Substitutions in a minibinder against a Euzebya SRPBCC domain-containing protein

A phenylalanine, set in a loop between a methionine and an aspartate, marked the binding site on this SRPBCC domain-containing protein from Euzebya sp. The site also took in a highly charged helix and a patch of loops and strands. All structures and binding outcomes described here came from computation, and none was measured.

Target sequence: MPVDPHEAPVEVEVEVGCSPDHAWRLWTERMDVWWPPGKSVAGGDAEVVVEARPGGRIYERTPDGVEHDWGRVVATDPPHRIAFTWHLMFDAADATDVEVTFTPIADGTRVRVVHTGWDRLARERGTDVAAQRRDRNRAGWTAVTAAFRAAAGD

Starting binder sequence: MLKAFFDELEKLVEEGKIDKEELEKIFDSFMKALKEKMKSPGLSPAEKSKIRYEMRKLEFRQEEFLDILEKR

Folding the sequences together gives this model.
Amino acid sequence: MPVDPHEAPVEVEVEVGCSPDHAWRLWTERMDVWWPPGKSVAGGDAEVVVEARPGGRIYERTPDGVEHDWGRVVATDPPHRIAFTWHLMFDAADATDVEVTFTPIADGTRVRVVHTGWDRLARERGTDVAAQRRDRNRAGWTAVTAAFRAAAGD
Amino acid sequence: MLKAFFDELEKLVEEGKIDKEELEKIFDSFMKALKEKMKSPGLSPAEKSKIRYEMRKLEFRQEEFLDILEKR
């Protein structure tokens, strides 16, 4: 049986002019600076936090102190790789998987997002739900990585 | 609580047993209830933040289901 194309990985990448170490720190330590305000679930006033270690949380905190988990860090290989589960406002049981890599290139760093787990989501929620969420996340990562590139300065 | 509701609605959408107009009415009803809850006197900022978060979850699920129905 051919693989359903709506279950294929989402793959998005940008190139930035800084080192992998700088890109890693911008991603993991300053997400609250570059994450687009419209992409936070609670709204633009929320602080975004990444605990960049296995078992760490990725979450937003409102000015009122309420925290909402987005996912959990599974593995890190600083400054080249962070892998985490991703569920945003959905149930953590429906989480999908994201890998972000920071690969040196001639004049900077290639930052690549690979988002998988759509086959598992399709089994749990149905192919239509999984396809819709996959498409929404592809558009979201496209916008998010563009914001990251802008914040990386160049 | 909302999980069981979304699970049942999801099933109706998958089985083609609900149309766009019916779906919109259901989500409008729940959104109205949350807006009224937000107006309650004595809510702390944290309580308001939690209600606002639930409203956003409804918005995302509504968009998800409407998009699915539109593509059929």

The 72-residue binder had three helices. The first faced target Arg125 and Asp91, while the third ran from target Asp64 past Met89 and Phe90 to the charged helix. Every substitution was in the binder, and each mutant was built on and compared with the best design so far, the incumbent.

Ala46Gln + Phe60Tyr gave a predicted gain. Early in the third helix, Ala46 had only grazed target Asp64 and Val66, whereas the longer glutamine hydrogen-bonded to the Asp64 backbone and rested against Val66. Binder Tyr60 kept the phenylalanine's contact with target Met89 and also reached Arg136. Either added contact could have helped, and both substitutions were carried forward.

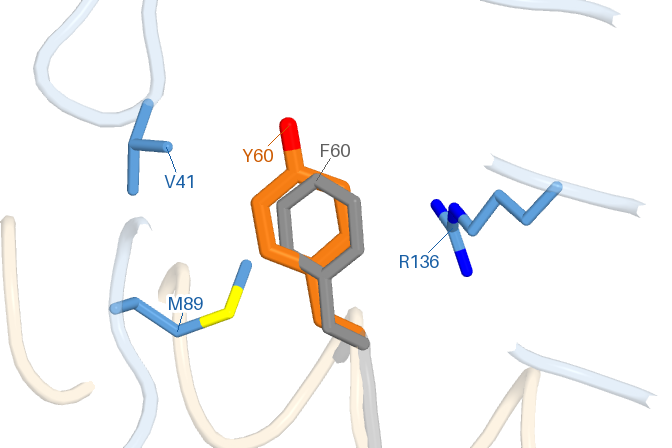
Phe60Tyr beside target Val41, Met89 and Arg136, with the old side chain in gray, the new one in orange and target residues in blue. Throughout, dashed lines are the polar contacts of just the one model drawn; the discussion ignores those that don't recur across predictions.

Arg56Trp + Glu64Arg sent computed binding sharply down, and the mutant could not be placed reliably on the target. Binder Arg56 had hydrogen-bonded to the backbone of target Val41, and binder Glu64 had formed a salt bridge with target Arg133. A bulky indole may have suited the loop poorly, and the charge reversal would be expected to turn attraction into repulsion.

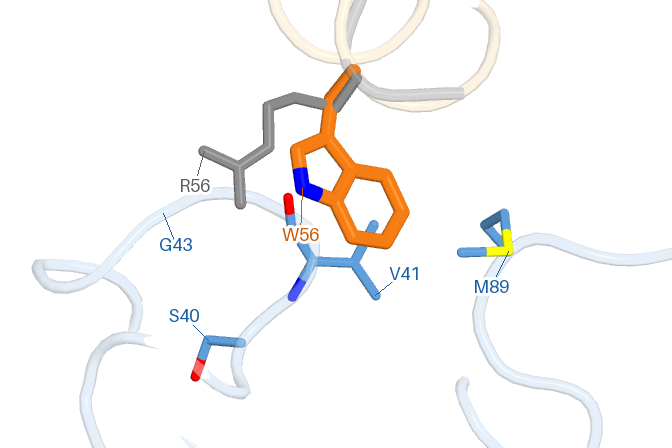
Arg56Trp laid onto the earlier design's pose, with target Ser40, Val41, Gly43 and Met89.

With Glu14Val + Met38His, predicted affinity was higher. Glu14, in the first helix, had brushed target Arg125 and Gly126, and valine touched Asp128 and Val129 just as lightly. Position 38, in the second helix, made no lasting target contact in either form. Removing a negative charge near target Asp128 may have helped, but the contacts offered little explanation. This mutant became the incumbent.

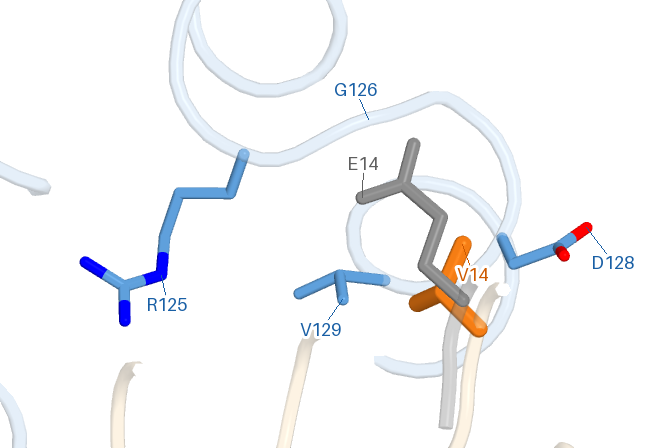
Glu14Val with target Arg125, Gly126, Asp128 and Val129.

Lys3Arg + Tyr53Met + Arg56Asn + Arg72Lys raised computed binding. Binder Arg3 preserved the salt bridge to target Asp91, and the terminal Lys72 paired with target Asp128, which the arginine had scarcely reached. Met53 gave up the tyrosine's contact with target Met89 but added Val66 to Val41, Ala42 and His68. The short amide of Asn56 hydrogen-bonded to the target backbone at Ala42 as well as Val41.

Nearby, binder Ser49 gained a hydrogen bond to target Asp64, Arg52 lost its salt bridge to that residue, and Lys57 shifted from target Met89 to Val41. Smaller side chains at 53 and 56 may have seated the helix better, though no substitution was tested alone. All four were carried forward.

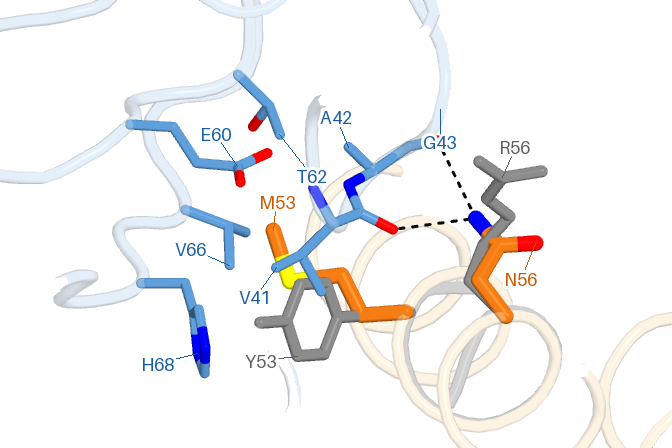
Tyr53Met and Arg56Asn with target Val41, Ala42, Gly43, Glu60, Thr62, Val66 and His68.

Asp67Glu + Glu70Lys left predicted affinity essentially unchanged. Late in the third helix, binder Glu67 still touched target Gln132 but lacked the aspartate's hydrogen bond, while position 70 stayed clear of the target. Binder Glu64 picked up a contact with target Phe90. The lost bond was apparently minor or compensated, and the incumbent was kept.

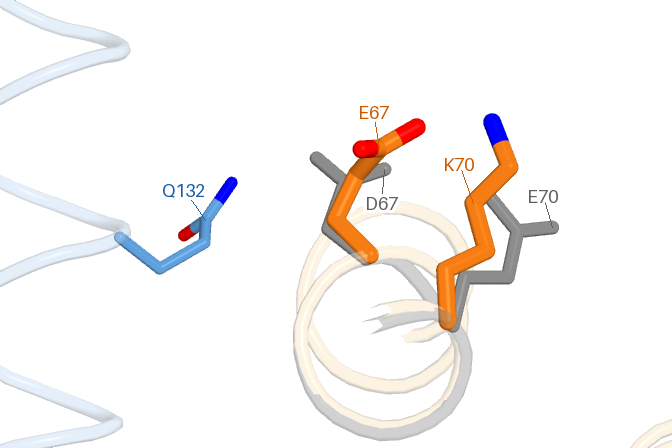
Asp67Glu and Glu70Lys with target Gln132.

Asp7Gln + Glu10Val + Ser49Ala + Tyr60Gln produced a large predicted loss, with no dependable binding geometry. In the incumbent, Asp7 and Glu10 formed salt bridges with target Arg125, Ser49 hydrogen-bonded to target Asp64, and Tyr60 lay against target Met89, Phe90 and Arg136. The mutant removed those charges, the serine hydroxyl and the aromatic ring together, so the loss could not be traced to one site.

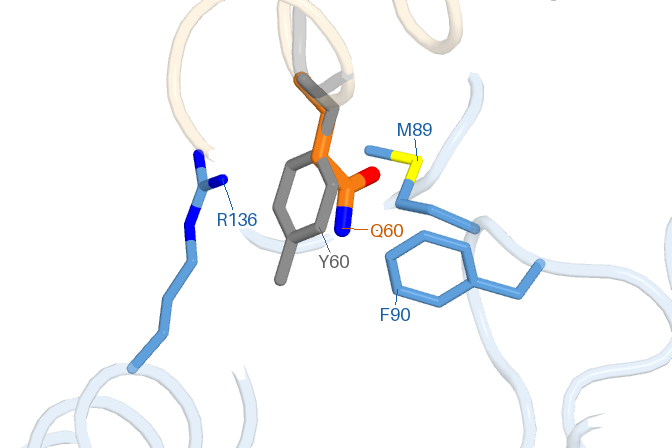
Tyr60Gln laid onto the earlier design's pose, with target Met89, Phe90 and Arg136.

For Asp19Thr + Glu22Gln + Pro45Ser + Ile51Val, computed binding stayed about level. Binder positions 19, 22 and 51 had no persistent contact with the target before or after. At the start of the third helix, serine touched target Asp64 as proline had, suggesting that the ring was dispensable. The substitutions were not retained.

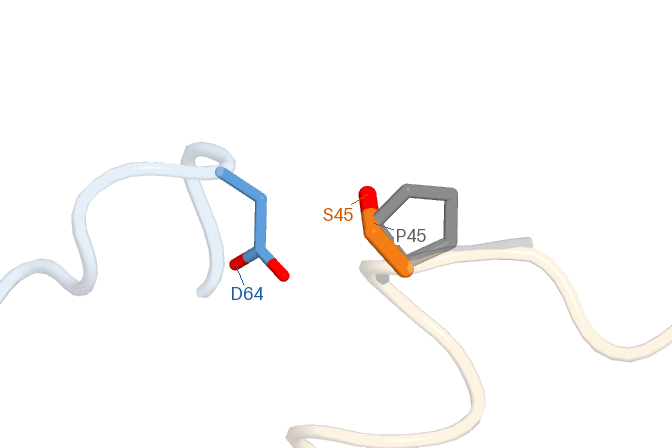
Pro45Ser with target Asp64.

With Glu10Gln + Gln46Lys, predicted affinity was lower. Binder Gln10 kept its contact with target Val129 but exchanged the Arg125 salt bridge for a hydrogen bond to that residue's backbone. Lys46 lay along target Asp64, Gly65 and Val66, yet lost the glutamine's backbone hydrogen bond and formed no salt bridge with the aspartate. Either lost interaction could have accounted for the decline.

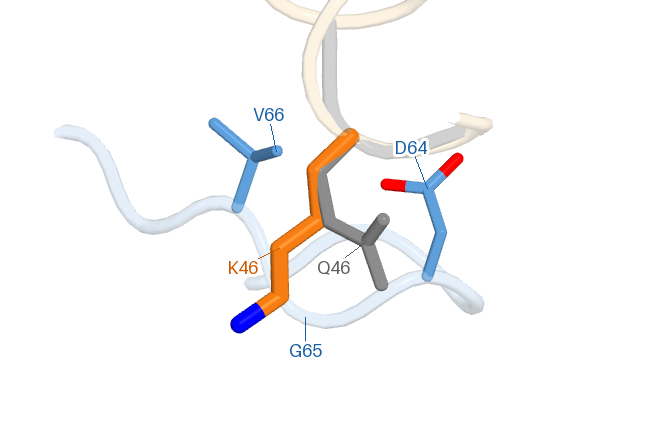
Gln46Lys with target Asp64, Gly65 and Val66.

Val14Thr + Arg61Lys brought a predicted loss. Threonine, like valine, only skimmed the target helix. Binder Arg61, midway along the third helix, had leaned on target Phe90 despite the nearby positive charges of Arg125 and Arg133. Lysine kept that unfavorable proximity and lost the Phe90 contact, perhaps because it lacks the flat guanidinium group that sits well against an aromatic ring.

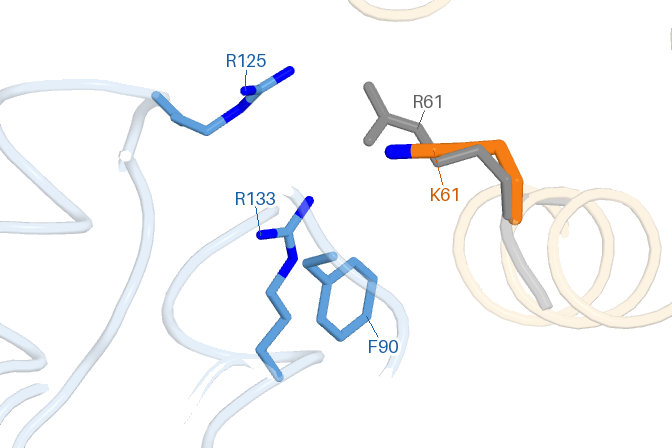
Arg61Lys with target Phe90, Arg125 and Arg133.

Val14Ile + Lys57Pro lowered computed binding steeply. Position 14 remained marginal, and binder Pro57 kept the contact with target Val41 and added Met89. However, binder Asn56 traded its hydrogen bond to the target Ala42 backbone for one to Ser40, and the backbone of binder Tyr60 lost its bond to target Arg136. Proline cannot donate a helical hydrogen bond and probably distorted the main binding helix.

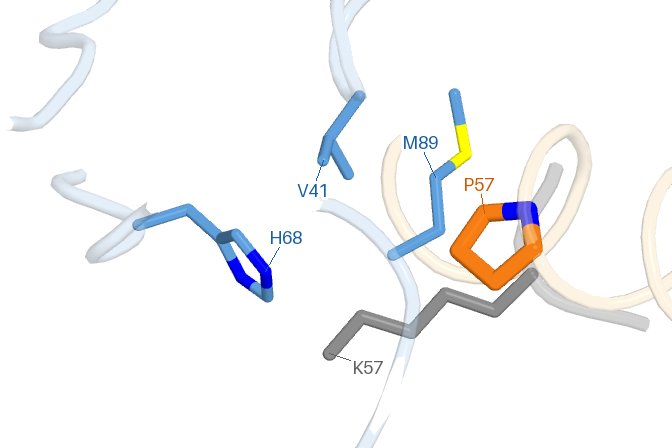
Lys57Pro with target Val41, His68 and Met89.

Asn56Leu + Arg61Leu resulted in much lower predicted affinity. Binder Leu56 touched target Val41 but had no polar group to bond with the loop's backbone. Leu61 removed the like-charge pairing with the target arginines but hardly reached Phe90. Binder Ser49, Lys50 and Met53 also lost interactions with target Asp64, Val66 and Ala42, respectively, suggesting that this end of the helix had loosened.

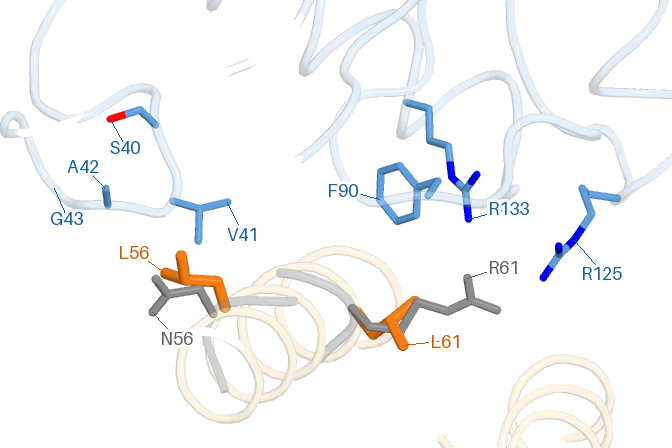
Asn56Leu and Arg61Leu with target Ser40, Val41, Ala42, Gly43, Phe90, Arg125 and Arg133.

Gln46Leu + Glu63Trp led to a large predicted loss. Binder Leu46 lay against target Gly65 and Val66 without the hydrogen bond to Asp64. Trp63 contacted target Gln132 and Arg136 but gave up the glutamate's salt bridge to Arg136, and binder Tyr60 lost its backbone bond to the same arginine. New interactions, including a salt bridge from binder Glu10 to target Arg133, evidently did not compensate.

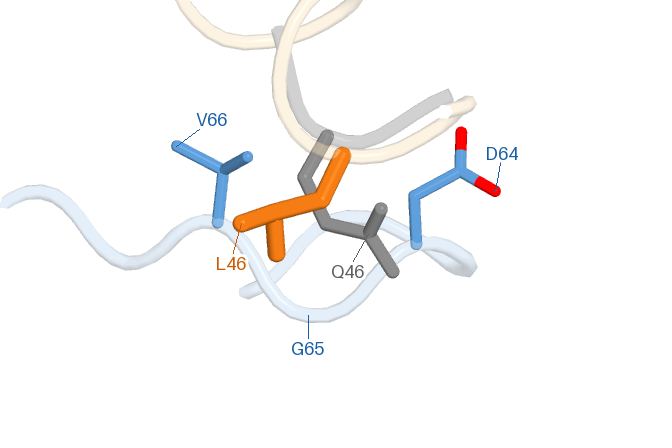
Gln46Leu with target Asp64, Gly65 and Val66.

After Arg3Met + Glu63Tyr, computed binding fell far below that of the incumbent, and the binder's placement was uncertain. Binder Arg3 had paired with target Asp91, and binder Glu63 with target Arg136. Neutral side chains could sustain neither salt bridge, a plausible cause of the loss.

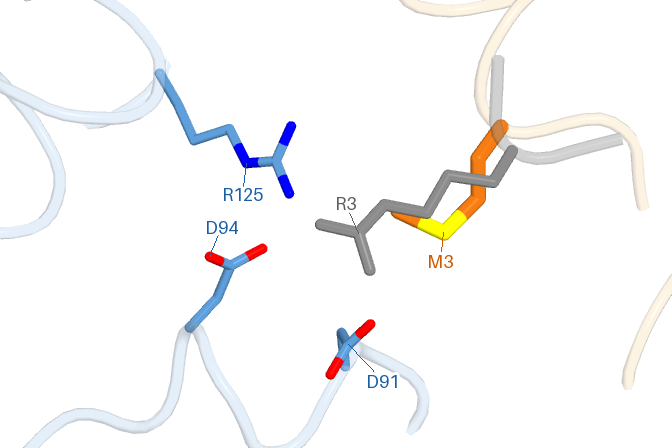
Arg3Met with target Asp91, Asp94 and Arg125.

Arg61Trp + Ile68Tyr made predicted affinity much lower. Binder Trp61 only glanced off target Met89 and Phe90. Binder Ile68 had fitted against Asp128, Val129 and Gln132 on the target helix, whereas tyrosine met only Gln132. Binder Tyr60 also parted from target Arg136, although Arg3 gained a salt bridge with target Asp94. The larger rings may have held the two helices apart.

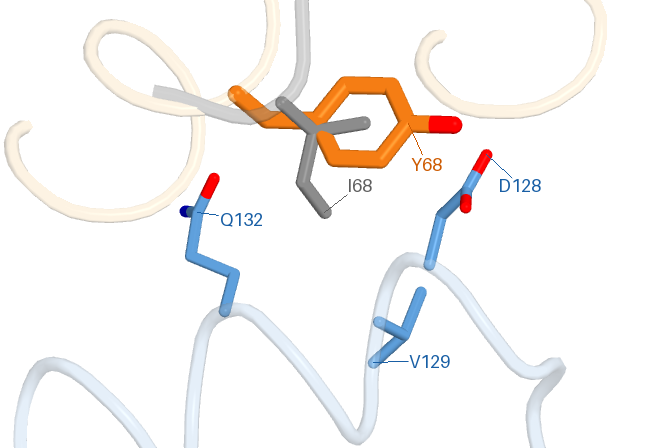
Ile68Tyr with target Asp128, Val129 and Gln132.

Under Val14Ile + Met53Ile, computed binding went down. The light contacts at position 14 were unchanged. Binder Met53 had spanned target Val41, Ala42, Val66 and His68, but the shorter, branched isoleucine reached only Ala42, and binder Tyr60 lost its backbone bond to target Arg136. Reach and shape therefore seemed to matter at 53, beyond hydrophobicity.

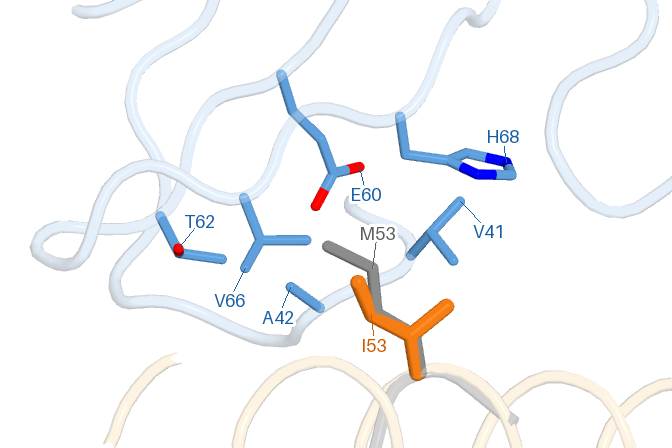
Met53Ile with target Val41, Ala42, Glu60, Thr62, Val66 and His68.

Glu10Ala + Val14Ile + Tyr60Met + Ile68Met gave a large predicted loss and no trustworthy model of the complex. Alanine could not keep the salt bridge to target Arg125, and flexible methionines replaced the ring beside target Met89 and Phe90 and the branched side chain beside Val129. Any of these may have contributed, while position 14 had little contact to lose.

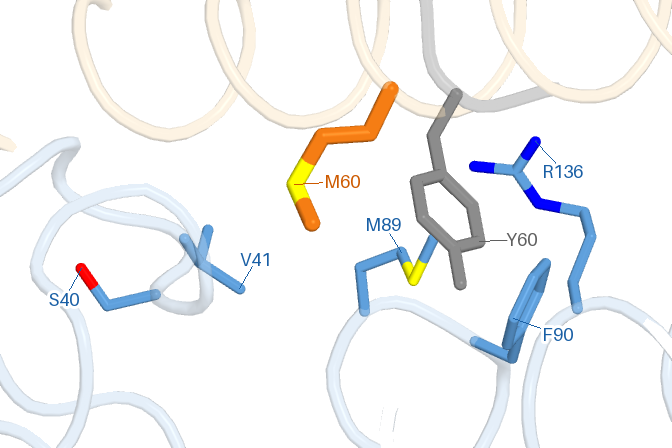
Tyr60Met with target Ser40, Val41, Met89, Phe90 and Arg136.

For Arg3Glu + Val14Leu + Ile68Met + Lys72His, predicted affinity was far lower, and how the mutant would sit on the target was unresolved. Binder Glu3 put a negative charge where arginine had paired with target Asp91, and the mostly neutral His72 was a poor substitute for the lysine paired with target Asp128. The hydrophobic exchanges at 14 and 68, both facing the target helix, could not be judged separately.

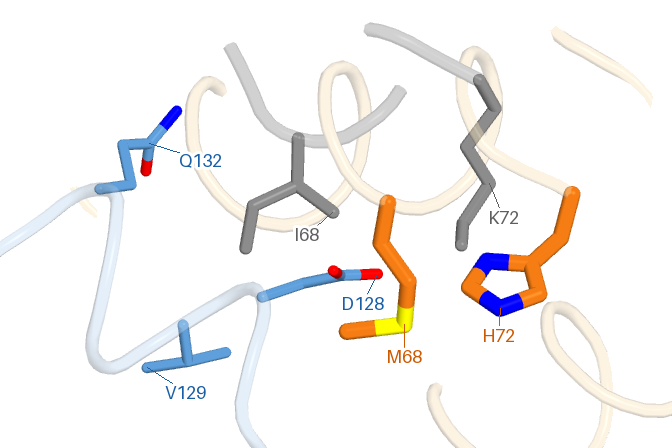
Ile68Met and Lys72His with target Asp128, Val129 and Gln132.

Met53His + Lys57Leu drove computed binding well down. Binder His53 kept target Val41 and hydrogen-bonded to the Met89 backbone, but left Ala42, Val66 and His68. Leu57 moved from target Val41 to Met89 and Phe90. Binder Gln46 and Ser49 lost their hydrogen bonds to target Asp64, and Lys50 lost Val66. The helix appeared to have shifted toward the Met89 loop at the expense of the Asp64 region.

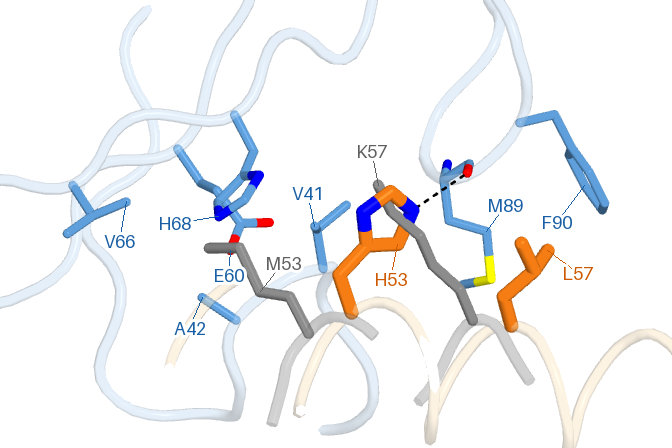
Met53His and Lys57Leu with target Val41, Ala42, Glu60, Val66, His68, Met89 and Phe90.

The best design overall was the fourth mutant, carrying Lys3Arg + Glu14Val + Met38His + Ala46Gln + Tyr53Met + Arg56Asn + Phe60Tyr + Arg72Lys. Its predicted affinity was much higher than that of the starting binder, and its interface was modelled with confidence.

Final binder sequence: MLRAFFDELEKLVVEGKIDKEELEKIFDSFMKALKEKHKSPGLSPQEKSKIRMEMNKLEYRQEEFLDILEKK

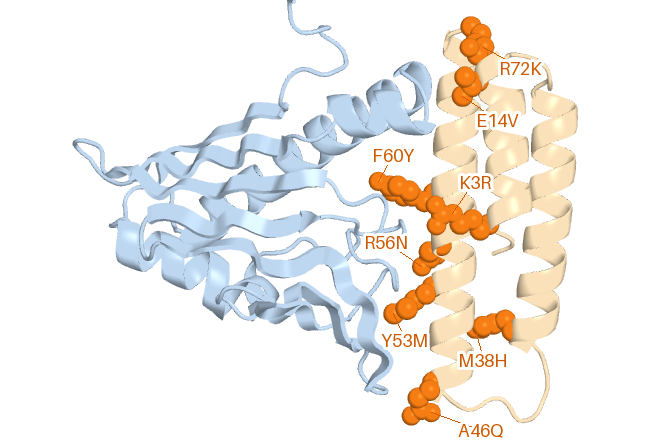
The whole final complex, with the target in pale blue, the binder in pale orange and side chains that differ from the start as orange spheres.

Taken together, the predictions favored a continuous third helix with polar anchors near its start: Gln46 and Ser49 for target Asp64, and Asn56 for the backbone of target Val41 and Ala42. They favored a long, flexible methionine at 53 to reach target Val66 and His68, tyrosine at 60 and arginine at 61 beside the Met89 and Phe90 loop, and isoleucine at 68 against target Val129. Around these, the preferred charges complemented the target's, with acids at binder 7 and 10 for Arg125, at 63 for Arg136 and at 64 for Arg133, and bases at 3 for Asp91, at 71 for Asp135 and at 72 for Asp128. Binder positions 19, 22, 45, 51, 67 and 70 tolerated the changes tried.

The predictions disfavored neutralizing or reversing the paired charges, replacing the polar anchors with hydrophobic side chains, placing proline within the binding helix, and introducing large aromatic residues at 56, 61, 63 or 68. Because substitutions were always made in combination, these preferences were inferred from groups of changes and were not established for any single residue.